Antibody mutants against the ribosomal processing cysteine protease Prp

Target, Prp from Eubacteriales: MITVNIFMSEDDKVIGLEVTGHADYSEFGSDIVCSAVSALTQTALLGLINVAKLDIKYCIDKGLLRFSIPHIEDRDVSLKASAIVDTMVMGLENISKNYSPYIRIVVKREV

Starting antibody Fv, with heavy (HC) and light (LC) chains each numbered sequentially: VH: QVQLVQSGAEVKKPGASVKVSCKAFGYTFTIFYIHWVRQAPGQGLEWVGWIRPYDGETNYAQKFQGRVTMTRDTSISTAYMELSRLRSDDTAVYYCARSILQITGFDIWGQGTMVTVSS VL: DIQMTQSPSSVSASVGDRVTIACRASESVDYRLNWYQQRPGKAPQLLIYAAEELESGVPSRFSGSGSGTDFTLTINSLQPEDFATYYCQQNNNYTSTFGGGTKLEIK

Backbone model:
Amino acid sequence: MITVNIFMSEDDKVIGLEVTGHADYSEFGSDIVCSAVSALTQTALLGLINVAKLDIKYCIDKGLLRFSIPHIEDRDVSLKASAIVDTMVMGLENISKNYSPYIRIVVKREV
Amino acid sequence: QVQLVQSGAEVKKPGASVKVSCKAFGYTFTIFYIHWVRQAPGQGLEWVGWIRPYDGETNYAQKFQGRVTMTRDTSISTAYMELSRLRSDDTAVYYCARSILQITGFDIWGQGTMVTVSS
Amino acid sequence: DIQMTQSPSSVSASVGDRVTIACRASESVDYRLNWYQQRPGKAPQLLIYAAEELESGVPSRFSGSGSGTDFTLTINSLQPEDFATYYCQQNNNYTSTFGGGTKLEIK
Repeated sequence: MITVNIFMSEDDKVIGLEVTGHADYSEFGSDIVCSAVSALTQTALLGLINVAKLDIKYCIDKGLLRFSIPHIEDRDVSLKASAIVDTMVMGLENISKNYSPYIRIVVKREV
Repeated sequence: QVQLVQSGAEVKKPGASVKVSCKAFGYTFTIFYIHWVRQAPGQGLEWVGWIRPYDGETNYAQKFQGRVTMTRDTSISTAYMELSRLRSDDTAVYYCARSILQITGFDIWGQGTMVTVSS
Repeated sequence: DIQMTQSPSSVSASVGDRVTIACRASESVDYRLNWYQQRPGKAPQLLIYAAEELESGVPSRFSGSGSGTDFTLTINSLQPEDFATYYCQQNNNYTSTFGGGTKLEIK
């Protein structure tokens, strides 16, 4: 099972992502979900760094992806970051609807 | 302040239709789901369906298939629920509620709209 | 549709008591189970999401547990404002279903 934690600010902006859990998988569906989530979330990370030009703090390891989105003052940069992240979240939800046994998505609010 | 504000109470005859509105404030209307939930007097909560405002995709509870239509107008951040061929047992408070994803909890609720169906 | 069965339908308790409310799904809903509090004449308010996650601003005396088909809401050390009706709700696989509710009354 892959767990995706989506972190939200009080003003409903995505401020971070954490993907954990190796599928301990020899199962077909688990392998596909892991690859799809990894491709989607790492592409979003690349977009944040290279398209939105953000200084993103991130960690990538076996069975782990974590990144945090800093506060963004510039309106144009904020719009780019939101577009990238909102697209990623839509994609993650679509994966979870089609492969629900293999992926858990939890939205957590910053305290 | 994030909130959902609904249209006022309605009184209808059996066989008529009702359209309830739900206006969103303080957040980006298009990227969150809007659900409709009703509650008959003295009864529990009953989910009617959802709409995704971004593209207008909907899904309705089987009980309401063929009688409910959910729409939205993104230019005014407003969702609508229309229920047709009303019966007396459609008398209820109708709530709109928001979720971040379809599979997440309903974190913001409208104040409710009383719909009374009487002959 | 997935059926949600809540028990008990009502419970009488005193301030300071510990109350446990159960919710059972007719088929697995995985972790996609939420709990709501509804005061008379008010809209419901989200307490717990994803079976065990506490919504922002909800007191820590509320907790949720369970997965699959069997879920529990626990309220430790009841306060006067906790006397309300509680609903579980599943959001699995494109649809949603509420439990029948549990009315918590002051003894």

All structures and binding effects described here are inferred by computation, not measured.

1. What follows from LC Y to M at position 31, where the tyrosine lies against target R104 and hydrogen bonds to the backbone of target I105? Prediction: The mutant ranks far lower than the start, which remains the running best. No reliable bound arrangement emerges. Methionine lacks both the ring and the hydroxyl, so either loss could be responsible.

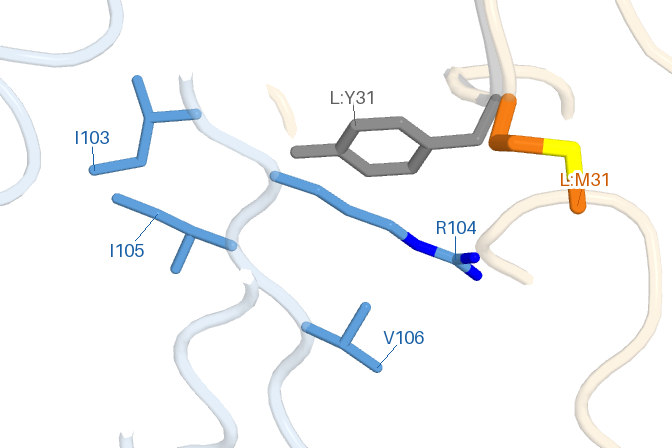
LC Y to M at position 31, overlaid on the earlier pose near target R104 and I105, with the old side chain gray, the new one orange and target residues blue. These views use one predicted model apiece and draw its polar contacts as dashes; some don't hold up in repeat predictions, and the text doesn't count them.

2. How does a combination fare: HC I to M at position 31, HC Q to K at position 102, LC Y to L at position 31 and LC R to L at position 32? HC I31 touches target D86, and HC Q102 meets target K97 and makes a backbone hydrogen bond with E93. LC Y31 holds target R104 and I105, while LC R32 grazes target S96, S100 and I103. Prediction: It comes out far behind. Its placement is uncertain, and no single mutation can be blamed.

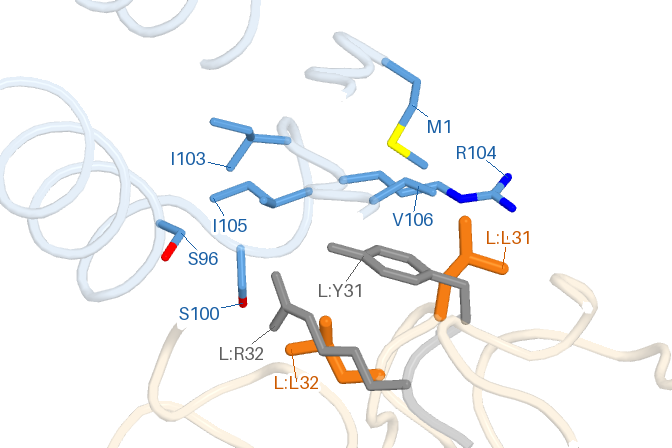
LC Y to L at position 31 and R to L at position 32, near target S96, S100, R104 and I105.

3. What about LC Y to I at position 31, putting a branched hydrocarbon where the ring meets target R104 and I105? Prediction: This is expected to hurt badly. The new contacts cannot be assigned, but hydrophobic character alone seems a poor substitute for tyrosine beside this target strand.

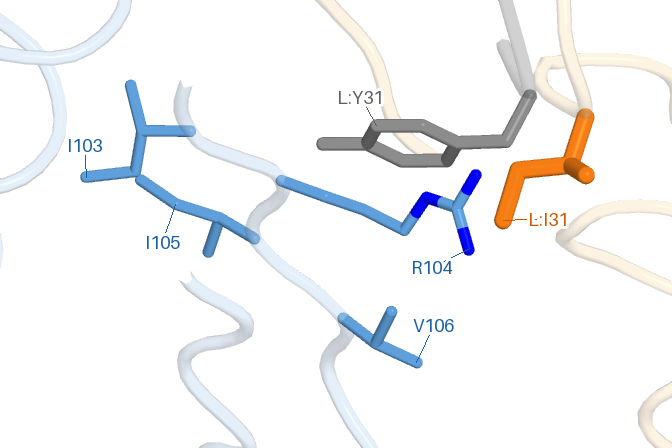
LC Y to I at position 31, beside target I103 through V106.

4. HC Y33 rests on target E93 and hydrogen bonds to both E93 and K97. What does HC Y to V at position 33 do? Prediction: The mutant ranks much lower, with no dependable pose. Valine is short and nonpolar, so it probably leaves these charged helix residues without their partner.

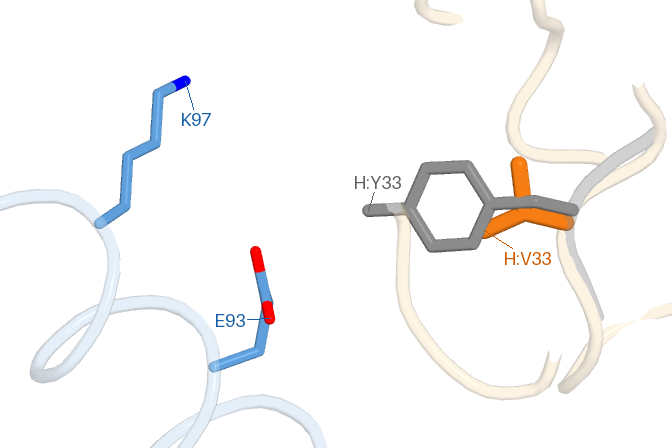
HC Y to V at position 33, with target E93 and K97.

5. What happens when HC I to V at position 31 joins LC Y to F at position 31, A to S at position 50 and E to S at position 52? HC I31 touches target D86, and LC Y31 engages target R104 and I105. LC A50 makes a backbone hydrogen bond with target R104, which LC E52 only brushes. Prediction: The set falls far behind. Its binding geometry is unresolved. Losing the tyrosine hydroxyl is one possible cause, but it is not isolated here.

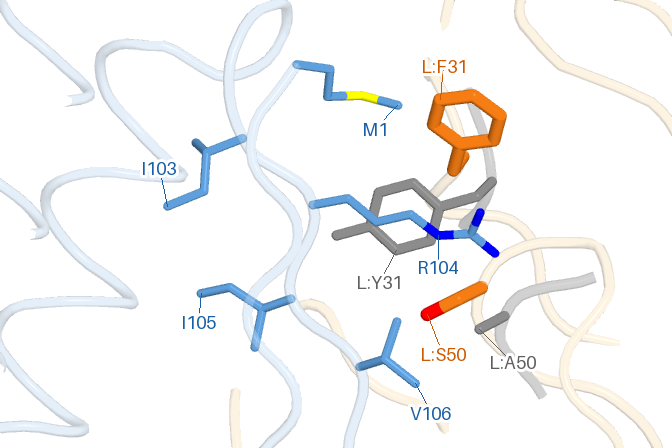
LC Y to F at position 31 and A to S at position 50, near target R104, I105 and V106.

6. LC E53 sits against target V106. How does LC E to F at position 53 compare? Prediction: It ranks far lower, and the model cannot place it with confidence. A ring beside valine looks reasonable, but target R104 and K108 are also nearby, so an acid may suit these positive surroundings better.

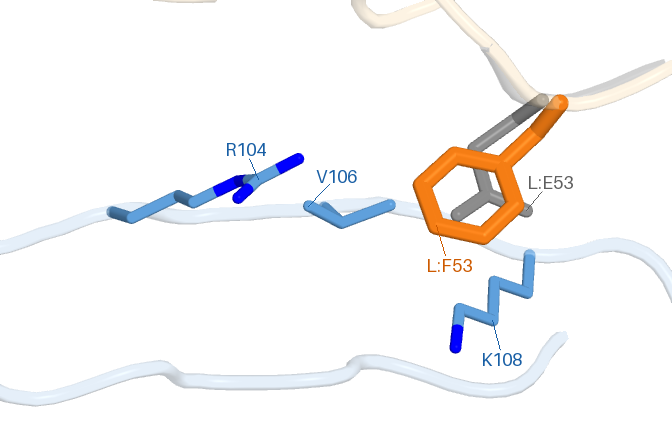
LC E to F at position 53, with target R104, V106 and K108.

7. What is the effect of four HC mutations: I to H at position 31, Y to W at position 33, L to K at position 101 and I to R at position 103? In that order, the old residues touch target D86, hydrogen bond to E93 and K97, lie against E93 and I105, and skim E93, S96 and I105. Prediction: Together they are expected to hurt greatly. No trustworthy pose results. Burying charges near target I105 may be costly, though the other mutations could also contribute.

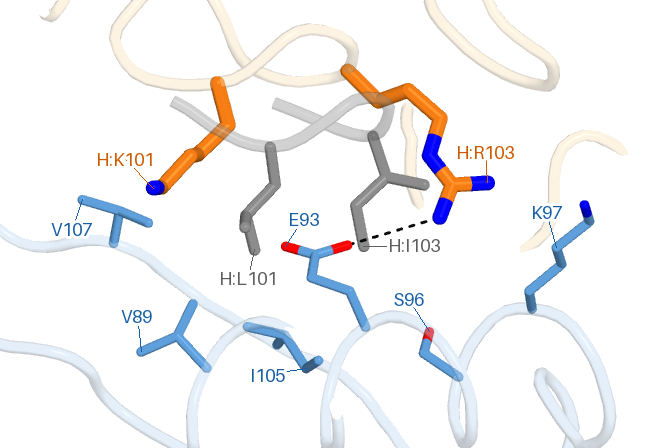
HC L to K at position 101 and I to R at position 103, near target E93, S96 and I105.

8. What does HC I to F at position 103 do alone, given that the isoleucine scarcely reaches target E93, S96 and I105? Prediction: The mutant comes out ahead and becomes the running best. HC F103 settles against target S96 and I105. Elsewhere, LC R32 gains a hydrogen bond to target S96, and LC E53 a salt bridge with target K108. The larger ring probably fills space between the target's helix and strand.

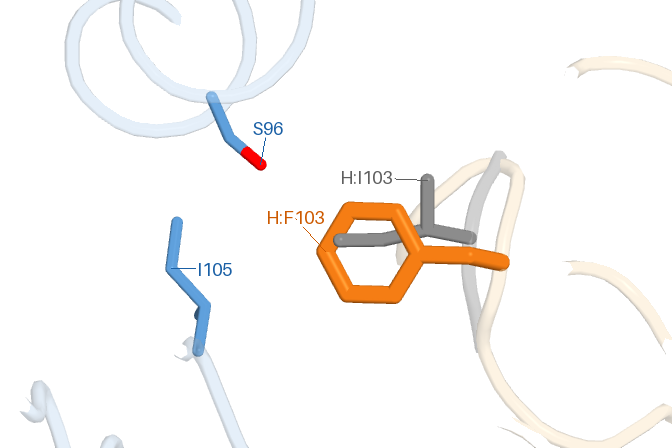
HC I to F at position 103, with target S96 and I105.

9. How does the new running best respond to HC I to V at position 31, R to D at position 52 and R to H at position 98, plus LC S to Y at position 56? HC I31 now only grazes target D86, HC R52 lies near the like charge of target K97, and HC R98 forms a salt bridge with target D12 close to R109. LC S56 brushes target E10, R109 and V111. Prediction: The mutant ranks far lower. Without a credible pose the cause stays open, and any relief of charge repulsion is apparently outweighed.

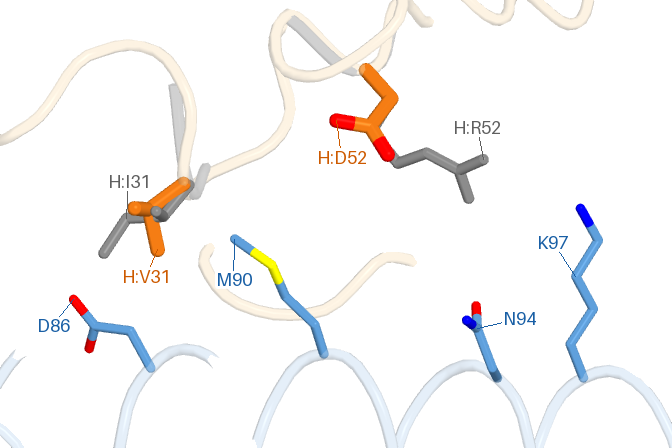
HC I to V at position 31 and R to D at position 52, overlaid on the earlier pose near target D86 and K97.

10. What comes of HC Q to R at position 102 and F to L at position 106, with LC R to L at position 32 and N to F at position 93? HC Q102 has a backbone hydrogen bond with target E93, LC R32 bonds to target S96, and the other two make no lasting contact. Prediction: The mutant ranks about level, so the running best stays. HC R102 keeps the backbone bond and adds a salt bridge with target E93, though near the positive K97. LC F93 covers target S96, K97 and S100, while neither new leucine engages the target. HC Y33 loses its hold on target E93, and LC D30 and E53 gain polar contacts. Gains and losses plausibly cancel.

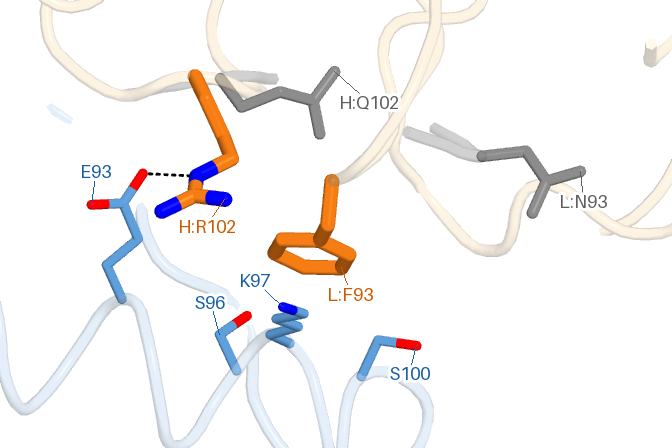
HC Q to R at position 102 and LC N to F at position 93, with target E93, S96, K97 and S100.

11. HC F103 leans on target S96 and I105. What about HC F to R at position 103? Prediction: This comes out far behind, with no settled pose. Arginine is large too, but its charge is probably ill suited to the nonpolar surface of target I105.

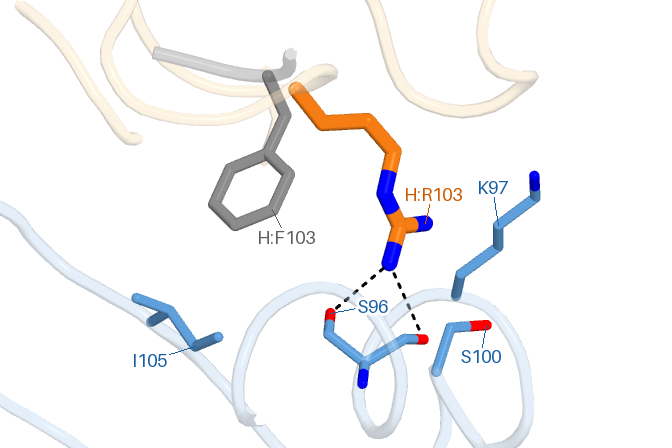
HC F to R at position 103, near target S96, K97 and I105.

12. How does HC Q to K at position 102 fare alone, at the site of the backbone hydrogen bond with target E93? Prediction: It is expected to hurt severely. Lysine keeps that bond and touches target E93, but brings positive charge close to target K97. Repulsion is a plausible cause. The arginine in mutant 10 faces it too, but has a salt bridge and companion mutations that may compensate.

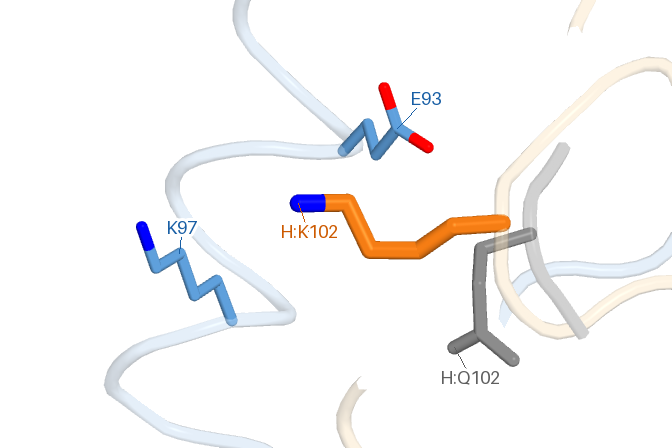
HC Q to K at position 102, with target E93 and K97.

13. What results from HC Y to V at position 54 and F to I at position 103, with LC R to Y at position 32 and A to M at position 50? HC Y54 rests on target M90, HC F103 on target S96 and I105, and LC A50 on target V106; LC R32 hydrogen bonds to target S96. Prediction: The mutant ranks much lower. HC V54 loses touch with the target, while HC I103 still meets target I105 and makes a backbone bond with E93. LC Y32 bonds to target S96, and LC M50 makes a backbone bond with target R104. However, LC Y31 loses its hydrogen bond and LC E53 its salt bridge with target K108. Several losses may share the blame.

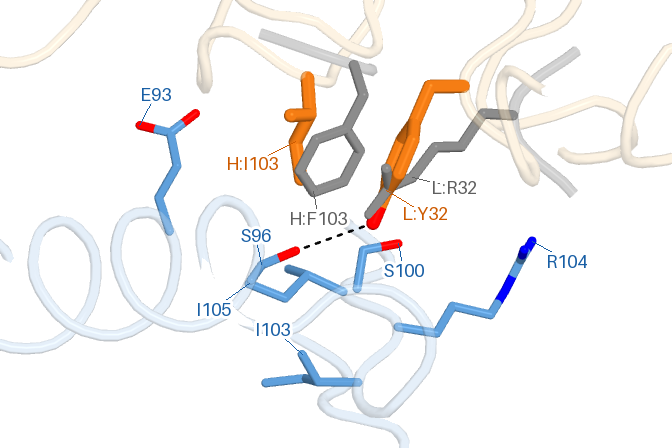
HC F to I at position 103 and LC R to Y at position 32, near target E93, S96 and I105.

14. HC S99, in the third heavy-chain binding loop, has no persistent target contact. What does HC S to T at position 99 do? Prediction: It comes out behind. Threonine makes no stable contact either, so the contacts do not explain the result.

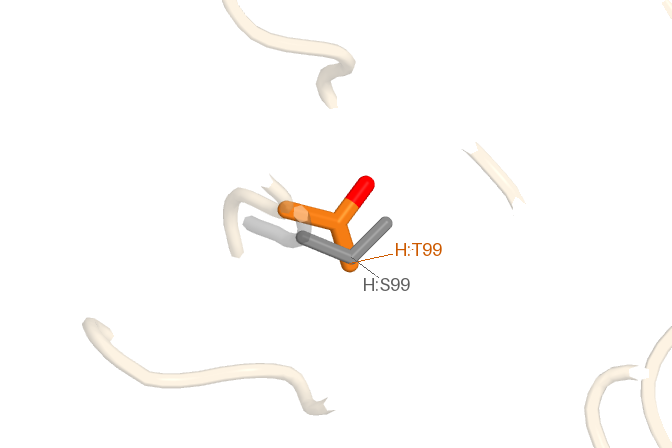
HC S to T at position 99, with no target residue near enough to draw.

15. In the running best, LC Y31 lies along target R104 and I105 and bonds to the I105 backbone. How does LC Y to L at position 31 rank here? Prediction: It ranks far lower, and its pose is unreliable. Like methionine and isoleucine, leucine offers neither a flat ring nor a hydroxyl, which probably accounts for the drop.

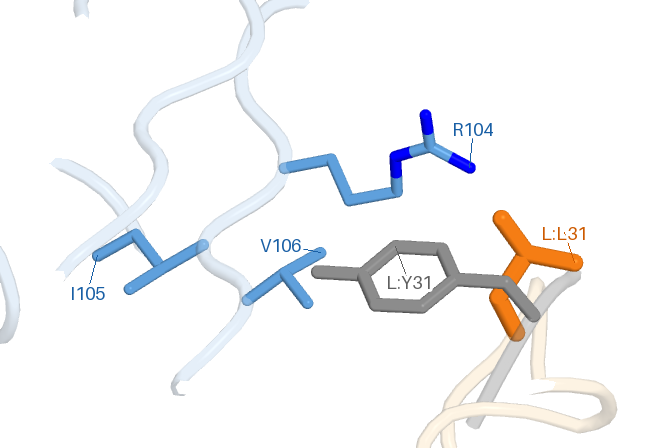
LC Y to L at position 31, with target R104, I105 and V106.

16. What about LC Y to F at position 31, which keeps the ring that meets target R104 and I105 and removes only the hydroxyl? Prediction: This too is expected to hurt greatly. No convincing pose emerges, but the comparison suggests that the hydrogen bond to the target's strand backbone matters a great deal.

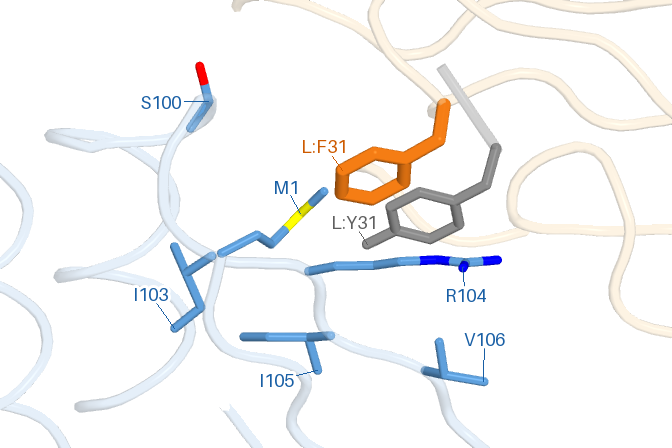
LC Y to F at position 31, near target I103 through V106.

17. HC R98 forms a salt bridge with target D12 but sits near the positive target R109. What follows from HC R to Y at position 98? Prediction: The mutant ranks higher and becomes the running best. Tyrosine lies against target D12 and hydrogen bonds to it. HC T30 and I31 gain contacts with target D86, and LC E53 pairs with target R104, although HC F32 slips off target D12. Keeping a partner for D12 without repelling R109 may be the advantage.

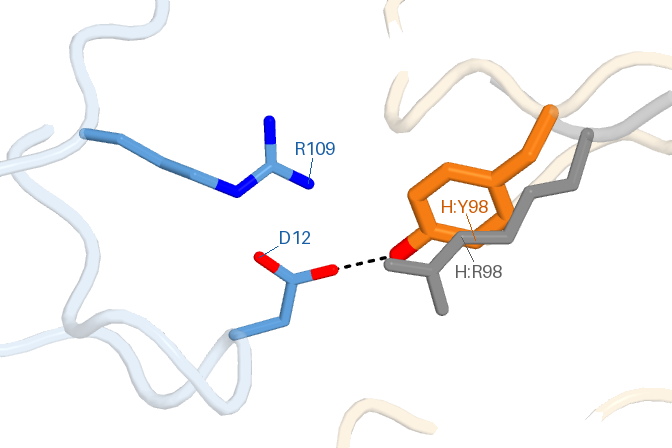
HC R to Y at position 98, with target D12 and R109.

18. What happens with HC I to R at position 31, Y to R at position 98 and I to Y at position 100, plus LC D to L at position 30? HC I31 touches target D86 and M90, HC Y98 bonds to target D12, and HC I100 contacts target M8, D12 and V107. LC D30 hardly reaches target S100 and P101. Prediction: The mutant comes out far ahead and becomes the running best. HC R31 forms a salt bridge with target D86, HC Y100 spans target M8, V89 and V107, and LC L30 rests on target S100 and P101. HC R98 again pairs with target D12 near R109. LC Y94 gains a hydrogen bond to the target K97 backbone, while LC R32 loses its bond to target S96. Fuller packing and the new charge pair probably help, but no mutation earns the credit alone, and the return to arginine need not be a gain.

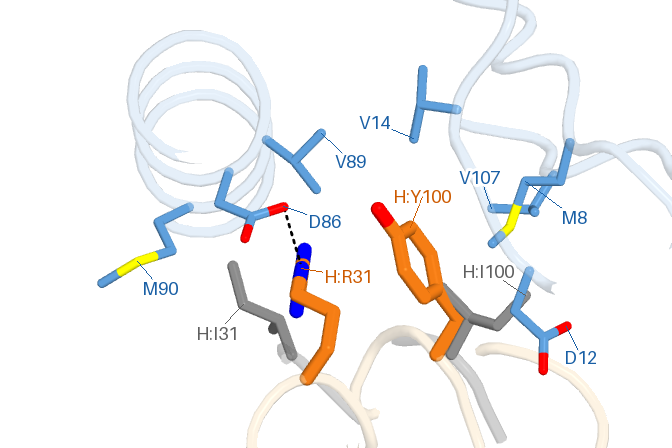
HC I to Y at position 100 and I to R at position 31, near target M8, D86, V89 and V107.

Mutant 18 is the overall best, ranking far higher than the start, with a confidently predicted interface. It carries HC R31, HC Y100, HC F103 and LC L30, and HC position 98 is back to its starting arginine.

Its sequence: VH: QVQLVQSGAEVKKPGASVKVSCKAFGYTFTRFYIHWVRQAPGQGLEWVGWIRPYDGETNYAQKFQGRVTMTRDTSISTAYMELSRLRSDDTAVYYCARSYLQFTGFDIWGQGTMVTVSS VL: DIQMTQSPSSVSASVGDRVTIACRASESVLYRLNWYQQRPGKAPQLLIYAAEELESGVPSRFSGSGSGTDFTLTINSLQPEDFATYYCQQNNNYTSTFGGGTKLEIK

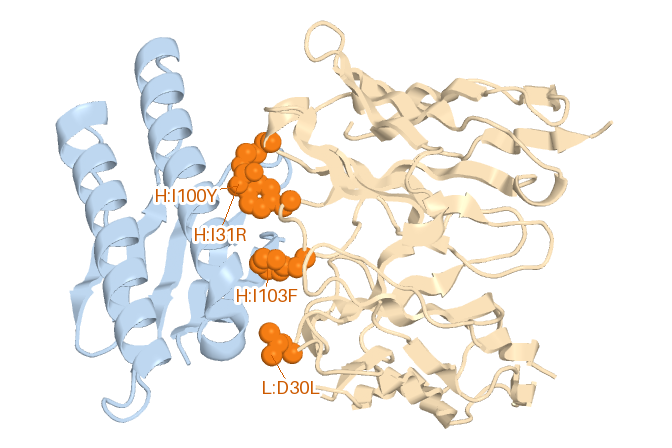
The whole final complex, with the target pale blue, the binder pale orange and side chains that differ from the start as orange spheres.

What does this target want from a binder? Along its strands, the predictions favor tyrosine at LC position 31, with the ring against target R104 and the hydroxyl bonded to the I105 backbone. Nearby, they favor keeping the acid at LC position 53. Aromatic side chains suit the surface where strands meet helix: phenylalanine at HC position 103 on target I105, supported by a single mutation, and tyrosine at HC position 100 on target M8, V89 and V107, supported only in combination.

Along the helical face, the predictions favor tyrosine at HC position 33 and neutral glutamine at HC position 102, both facing target E93. The best design also sets HC R31 against target D86, HC Y54 against target M90, and LC L30 against target S100 and P101, though none is tested alone. Target D12 accepts a hydrogen bond donor at HC position 98, where tyrosine ranks above arginine in the only direct comparison.

The predictions argue against replacing LC Y31, even with phenylalanine, and against valine at HC position 33, threonine at HC position 99, lysine at HC position 102, arginine at HC position 103 and phenylalanine at LC position 53.